# Minibinder mutations against a methyltransferase type 11 domain-containing protein

The target was a methyltransferase type 11 domain-containing protein from Euacanthomorphacea.

Target sequence: MSDSSRTADDARAAFQSCKSRDPKDQVQFYDSWAENYEEDHTLMSYRAPDLAVNFLSDHFSGNPEDALVLDVACGSGWVARVMVKLGFRLFVGVDGSKGMLEQAAQTGLYQDLKLALLGPEPLPAPPDTFDVVIMVGALDDGFAPVSVVRELCNAAKPGGLVCMARGDHRATSSHRYKKDLERELQLMEEDGLWSLVRVQHVHRYMEDPHVTQEEQEEQEEQEEQEERYITGNIYLYRKSSRAAVHS

Starting binder: MTEEERRELEEIFEEIEKEFPEEAKELREAVRRKERGEKVSLRKIFEKREKLKEALGSKFSRFFDLLIKLIR

Predicted structure:
Amino acid sequence: MSDSSRTADDARAAFQSCKSRDPKDQVQFYDSWAENYEEDHTLMSYRAPDLAVNFLSDHFSGNPEDALVLDVACGSGWVARVMVKLGFRLFVGVDGSKGMLEQAAQTGLYQDLKLALLGPEPLPAPPDTFDVVIMVGALDDGFAPVSVVRELCNAAKPGGLVCMARGDHRATSSHRYKKDLERELQLMEEDGLWSLVRVQHVHRYMEDPHVTQEEQEEQEEQEEQEERYITGNIYLYRKSSRAAVHS
Amino acid sequence: MTEEERRELEEIFEEIEKEFPEEAKELREAVRRKERGEKVSLRKIFEKREKLKEALGSKFSRFFDLLIKLIR
Repeated sequence: MSDSSRTADDARAAFQSCKSRDPKDQVQFYDSWAENYEEDHTLMSYRAPDLAVNFLSDHFSGNPEDALVLDVACGSGWVARVMVKLGFRLFVGVDGSKGMLEQAAQTGLYQDLKLALLGPEPLPAPPDTFDVVIMVGALDDGFAPVSVVRELCNAAKPGGLVCMARGDHRATSSHRYKKDLERELQLMEEDGLWSLVRVQHVHRYMEDPHVTQEEQEEQEEQEEQEERYITGNIYLYRKSSRAAVHS
Repeated sequence: MTEEERRELEEIFEEIEKEFPEEAKELREAVRRKERGEKVSLRKIFEKREKLKEALGSKFSRFFDLLIKLIR
């Protein structure tokens, strides 16, 4: 079923076909896409797992081999595969797609994998438990709601790190989601739930997966490489070491 | 950990004992060491996860959650 001859055009077409779908159809799409997911994202120059993990690791203090990691929207297990190279060993993964979780299971890296569609279902993680909570992707309109970030913080242990990465997709709804997300992150900081460690702006998060064939041809003729990419951000927070100060 | 959670954990240990008595013994000792304030390696505990999944089936995730909550 997977085709080792896949092209960037195949990857963009696959990505674009998921757009504007009902959430149930999106799960089915990811189930069918699971075997080609990583190859297609590689063809679109997607480096978010590497960027987020390296950024997190620069701020992690302690022994990675003893750290318990919650990988939210873990997909095929890409984040865990990057983290294991840096000494992390203990992973719990959560994703809404059974097909993606089958890919994650094949890595052999996860101590447990849990099926949950974030939003309709609560994050299936015990509170105050994880040294690291990481979510790369799925933070956009139509996927995980902004409210999920409170659940990420809740799962982290006091003093633990929460790392989130998202791309700045061109849709107006994605722009509105970003504003709502950043407002929520700020509100949680004002409420004393966590403190910002750092936001890293990424100029080349991935090639724009929504570029049309006409736009692609025009960009190639003009050699305008920066227009091929979307930007993104990696947000790193540290959960408060004190008990929650209010609800 | 609540008293109810402790009772639930003990029931799960009893289930593990039926198929994997040595693994149950090691896990109970890890819990006792943690309760005495000793550091316990989660990595060594979870090297046994395939046997735990076999013994517990659908209860594995709950057990895992209880254990990591206690030992973290």

All structures and outcomes here were predicted by computation, and none was measured experimentally.

## Binder helix 4 and its neighbours

Round 1 introduced F64M/D65A into the starting binder, where F64 lay against target V92, Q111 and D112, and D65 formed a salt bridge with target K114. With this pair included, the binder was predicted to fall far behind the start. It could not be placed reliably on the target, and the cost could not be divided between the two mutations.

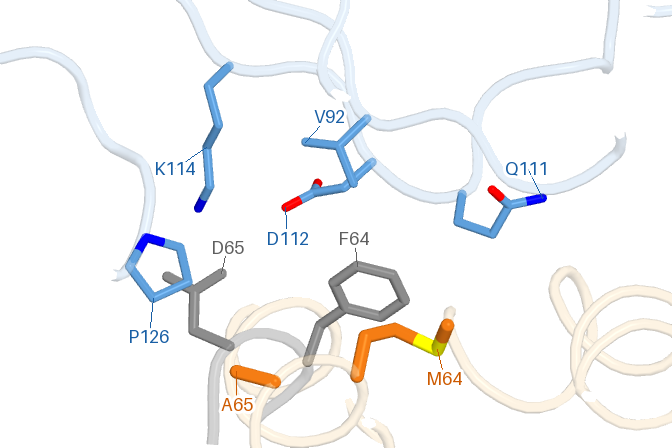
F64M/D65A near target V92, Q111, D112 and K114, with old side chains in gray, new ones in orange and target residues in blue. Here and below, any dashes link polar atoms that lie close in one sampled model; some don't hold up in repeat predictions, and the text doesn't count them.

Round 2 tested R49N/D65I, again removing the salt bridge. R49, in helix 3, had hydrogen-bonded to target Q111 and the G108 backbone. The model indicated impaired binding. No dependable pose emerged, possibly because two polar anchors had changed at once.

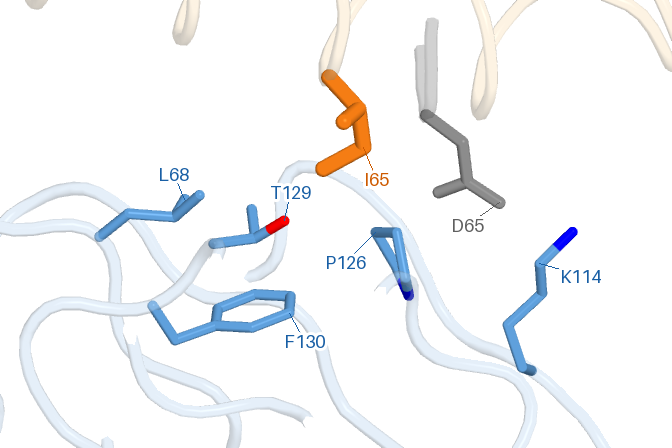
D65I near target L68, K114, P126 and F130.

Round 3 made the single mutation F60Y, at a ring that rested on target D112. The prediction was enhanced binding, and this became the running best. Y60 kept that packing and added a hydrogen bond to the target Q111 backbone, so the new hydroxyl probably explained the gain.

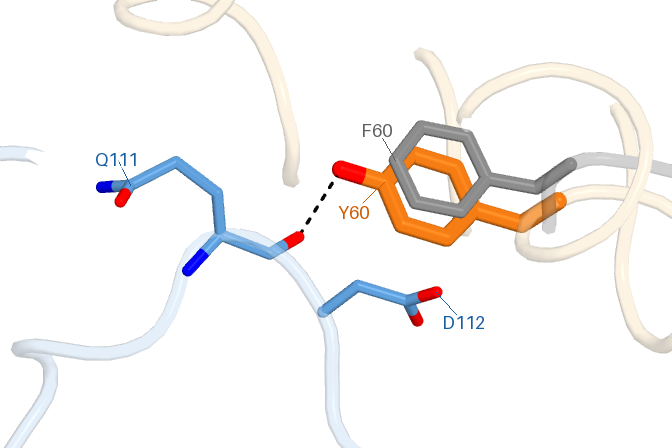
F60Y beside target Q111 and D112.

Round 4 combined Y60V/R72I, replacing that tyrosine and the C-terminal arginine. R72 had bonded to the target T129 backbone and paired with D131, though near the positive K157. The pair was expected to weaken the interaction greatly. The pose was uncertain, and neither new side chain could supply the former hydrogen bonds.

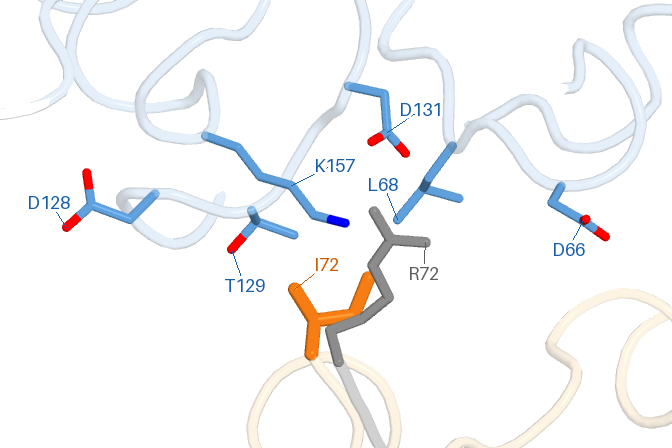
R72I near target D128, T129, D131 and K157.

Round 5 applied R43Y/Y60R/F64R, changing both helix 4 rings along with R43, which had bonded to the target E65 backbone, paired with D66 and touched R89. Carrying these mutations, the binder was predicted to trail the running best by a wide margin. No reliable complex resulted. A charge beside the nonpolar target V92 may have contributed, but was not tested alone.

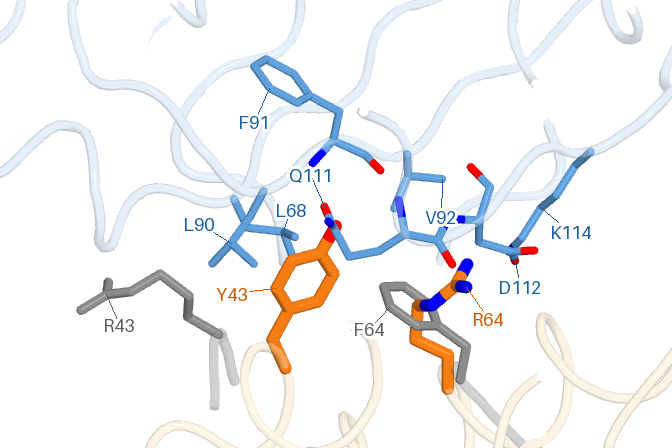
R43Y/F64R laid onto the earlier design's pose, near target L90, V92, Q111 and D112.

Round 6 isolated D65Y, at the aspartate that paired with target K114 while sitting near the like-charged D112. Modelling returned impaired binding. Y65 packed against target P126 and F130, and binder L42 gained contact with target L90, but these apparently did not repay the lost salt bridge.

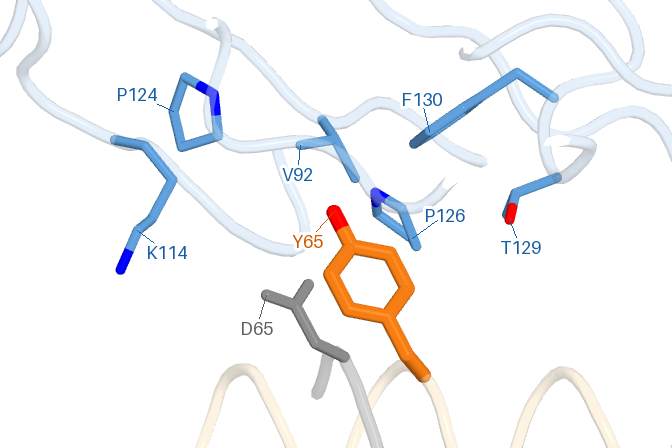
D65Y near target K114, P126 and F130.

Round 7 examined L42F/F64Y/R72Q. L42 had only grazed target L90, F64 covered target V92, Q111 and D112, and R72 held target T129 and D131. The forecast was sharply reduced binding. Without a trustworthy pose, added bulk and the loss of charge at position 72 both remained possible causes.

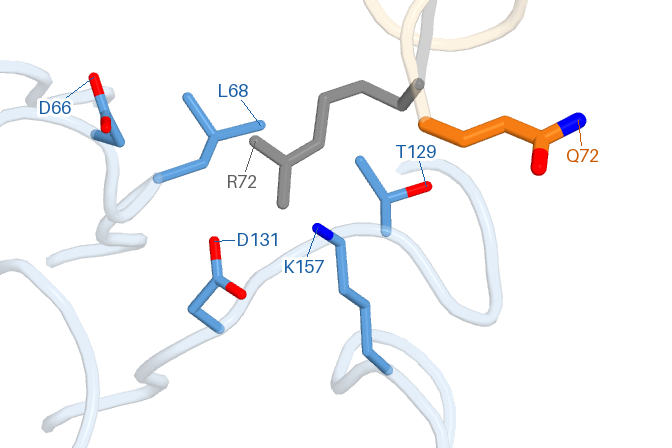
R72Q near target T129, D131 and K157.

## Binder helix 3 and the surface around target Q111

Round 8 introduced L42M/F46I/K53R. F46 had packed against target Q111, while L42 brushed target L90 and K53 brushed target Y110 and Q111. The set was predicted to weaken the interaction substantially. The variant had no convincing placement, and the modest contacts replaced did not explain so large an effect.

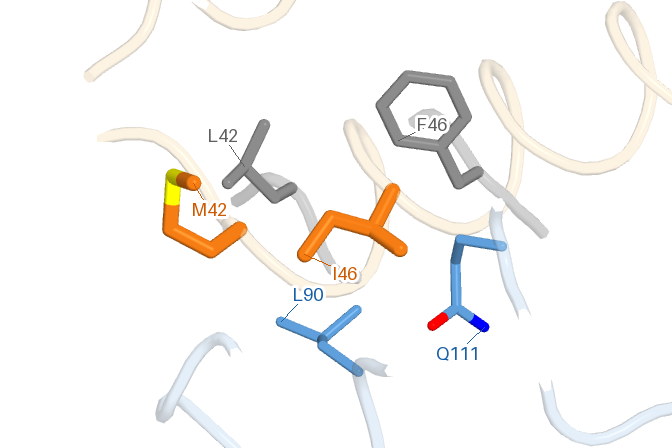
L42M/F46I laid onto the earlier design's pose, beside target L90 and Q111.

Round 9 tested R43Q/F46Y, altering the arginine paired with target D66 and the ring on target Q111. With both present, the binder was expected to perform far below the running best. Y46 bonded to the target G108 backbone and packed on L109 and Q111, and binder L42 settled against target L90. Q43, however, only skimmed target R89 and L90, so losing the arginine's polar contacts may have outweighed these additions.

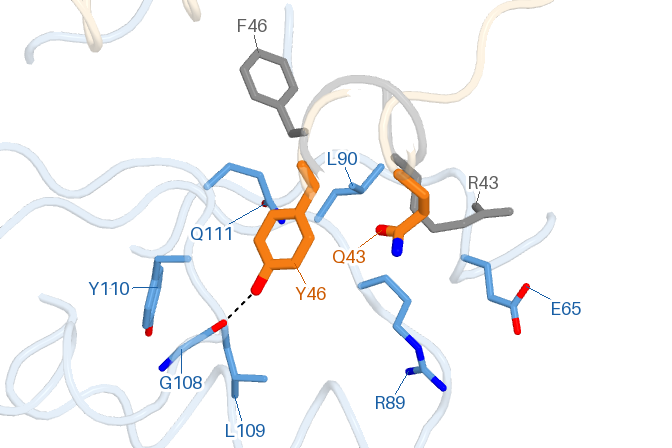
R43Q/F46Y near target E65, R89, L90, G108 and Q111.

Round 10 made R49Y alone. R49 had lain along target Q111 and bonded to the backbones of G108 and Y110. The computed result was impaired binding. Y49 made no lasting contact, and binder F46 also lost its packing on target Q111, suggesting that a rigid ring fitted this site poorly.

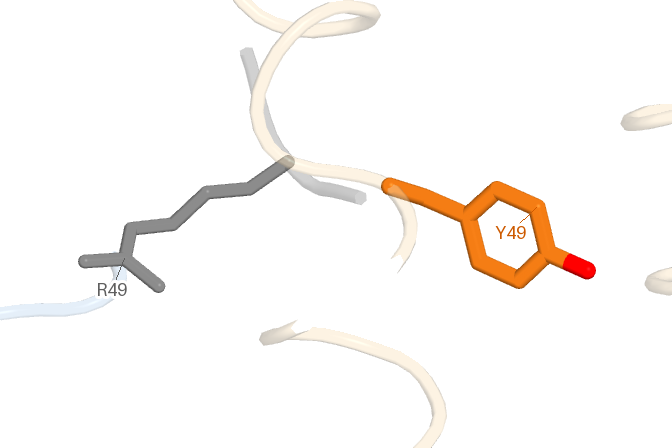
R49Y, with the old binder laid onto the new pose and no target residue close enough to draw.

## Contacts at target Q111, D112 and D66

Round 11 applied Y60W/S61H. Y60 had engaged target Q111 and D112, and S61 had hydrogen-bonded to D112. The predicted verdict was reduced binding. W60 bonded to both the target Q111 backbone and D112, while H61 bonded to D112 and packed against it and K114. These contacts did not account for the decline, although crowding was a possibility.

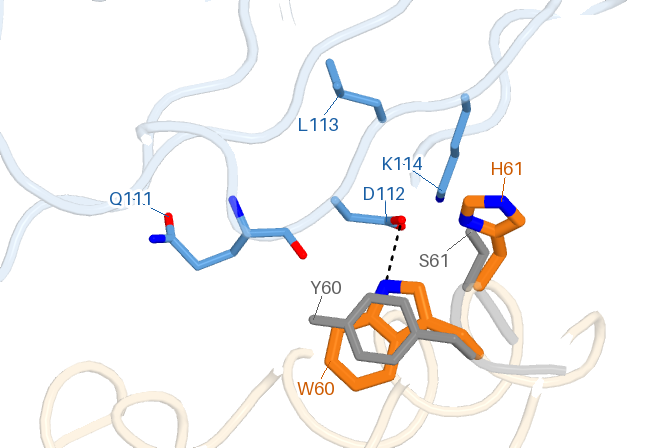
Y60W/S61H beside target Q111, D112 and K114.

Round 12 combined R43V/R49Q, removing the arginines that bonded to target E65 and D66 and to target G108 and Y110, respectively. The mutations were modelled as weakening the interaction. V43 lay on target L90 and Q49 on target Q111, but this packing apparently fell short of the polar contacts it replaced.

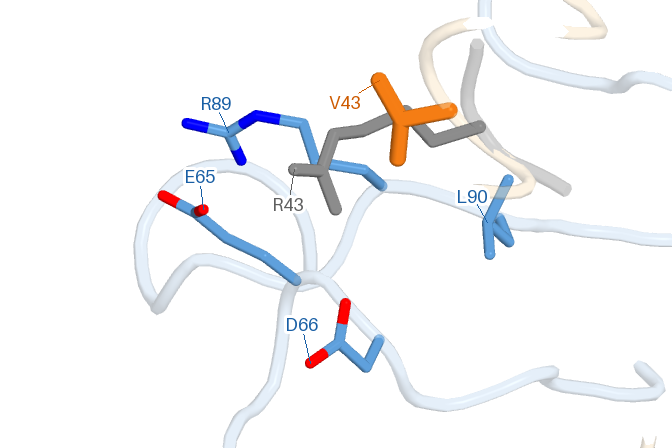
R43V near target E65, D66, R89 and L90.

## Packing around target L68, L90, V92 and Q111

Round 13 examined K48L/F64V. K48 had no persistent target contact, whereas F64 spanned target V92, Q111 and D112. With this pair, the binder was predicted to outbind the running best, and both mutations were carried forward. V64 touched only target D112, and L48 stayed off the interface. The smaller valine may have eased the fit, but the contacts did not explain the gain, and neither mutation was isolated.

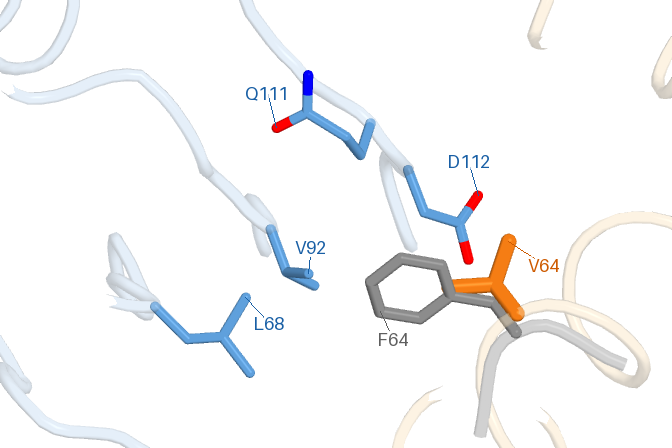
F64V near target L68, V92, Q111 and D112.

Round 14 introduced L42A/I68T. Binder L42 had lightly touched target L90, and binder I68 had packed on target L68. The model reported impaired binding. Both contacts persisted, binder R72 gained packing on target D128, and binder D65 no longer sat near target D112. The contacts offered no clear cause, though the smaller side chains may have covered the target leucines less well.

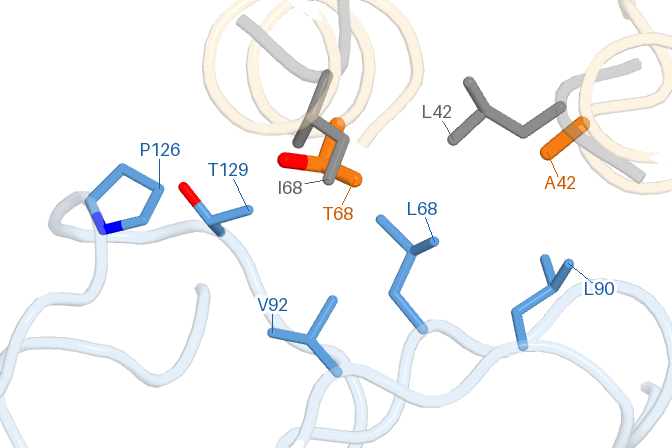
L42A/I68T near target L68, L90 and V92.

Round 15 tested K25E/R49Q/V64F. K25 lay away from the target in helix 2, R49 engaged target G108 and Q111, and V64 touched target D112. The prediction was reduced binding. E25 made no stable contact, Q49 bonded to target Q111 instead of G108, F64 regained its earlier packing, and binder I68 reached target T129. As in round 13, broader packing at position 64 accompanied the poorer design, although the other mutations clouded the comparison.

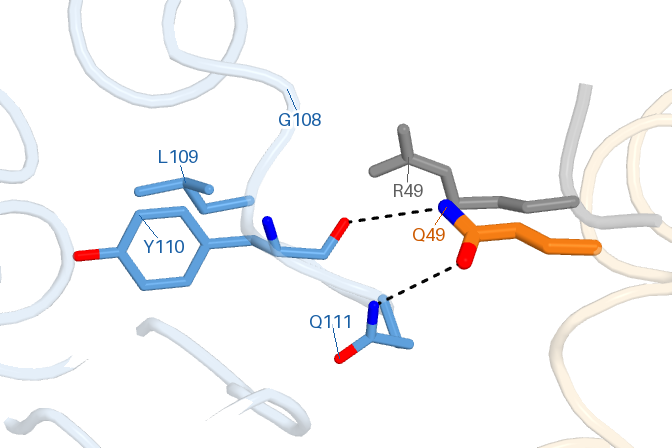
R49Q beside target G108, Y110 and Q111.

Round 16 applied I68L/L70A. Binder I68 had rested on target L68, and L70 had no regular partner on the target. The pair was predicted to strengthen the interaction and became the running best. Binder L68 touched target L68 and T129, while A70 remained out of contact. Binder L42 now packed on target L68 and L90, binder K69 reached target P126, and binder D65 lost its close approach to target D112. Better seating on the nonpolar patch was a plausible reason.

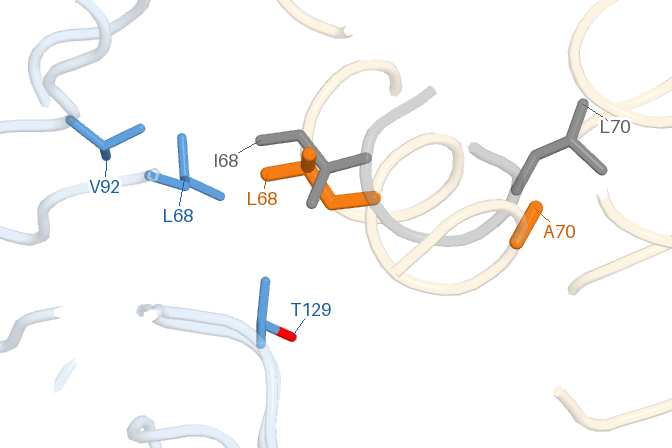
I68L/L70A with target L68, V92 and T129.

Round 17 combined K25E/F46T/R49L. K25 had no sustained target contact, F46 lay on target Q111, and R49 bonded to the target G108 backbone. With all three included, the binder was expected to outperform the running best, and they were retained. T46 packed on target L90 and Q111, L49 packed on Q111, and E25 stayed clear. Binder L42 added target D66 and A67, and Y60 added packing on Q111, while binder R43 and L68 shed some packing. Smaller side chains may have let helix 3 settle closer, though no single mutation could be credited.

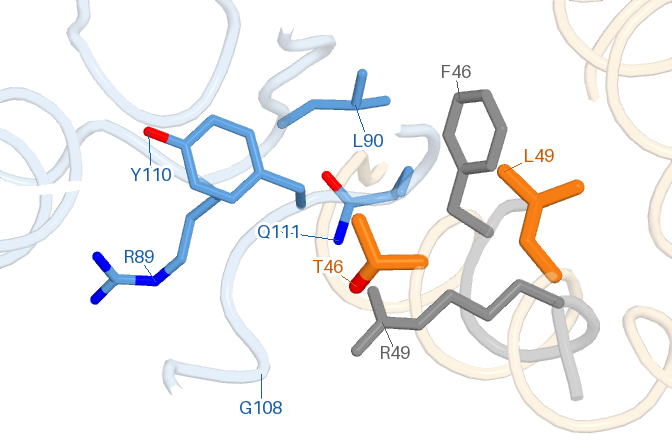
F46T/R49L near target L90, G108 and Q111.

## What the predictions favored

The overall best design came from round 17 and carried K25E/F46T/K48L/R49L/F60Y/F64V/I68L/L70A. Its interface was confidently modelled, and its predicted binding was far better than that of the start.

Final binder: MTEEERRELEEIFEEIEKEFPEEAEELREAVRRKERGEKVSLRKITELLEKLKEALGSKYSRFVDLLLKAIR

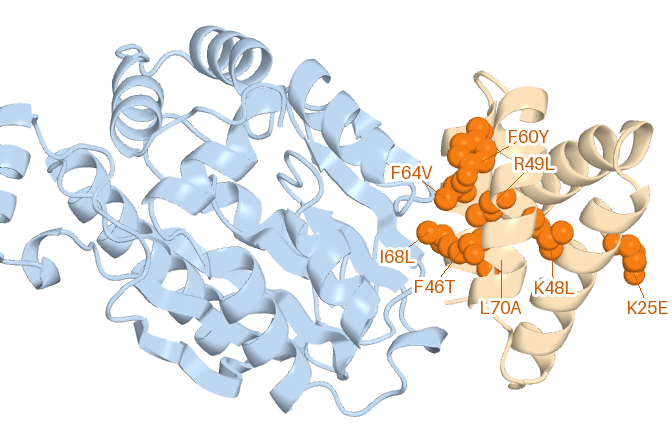
The whole final complex, with the target in pale blue, the binder in pale orange and side chains that differ from the start as orange spheres.

The predictions favored leucines at binder positions 42 and 68 over target L68 and L90, and compact T46 and L49 against target Q111. Valine was favored at position 64, although it made no notable contact in the final model. All of these preferences came from combined mutations.

The clearest polar preferences, each isolated by a single mutation, were Y60 for the target Q111 backbone and D65 for target K114. Binder S61 bonded to target D112, and R72 to the target backbone at P127 and D128. Every variant replacing R43 or R72 fared worse, though always alongside other mutations. In the final model, binder K39 supplied the salt bridge to target D66 while R43 sat near the like-charged target R89, leaving the role of R43 uncertain.

The predictions argued against removing the charge at position 65 or placing tyrosine at 49 and, less directly, against enlarging positions 60 and 61 together or making position 68 polar. They favored moderately sized packing residues with well-placed polar anchors over added bulk.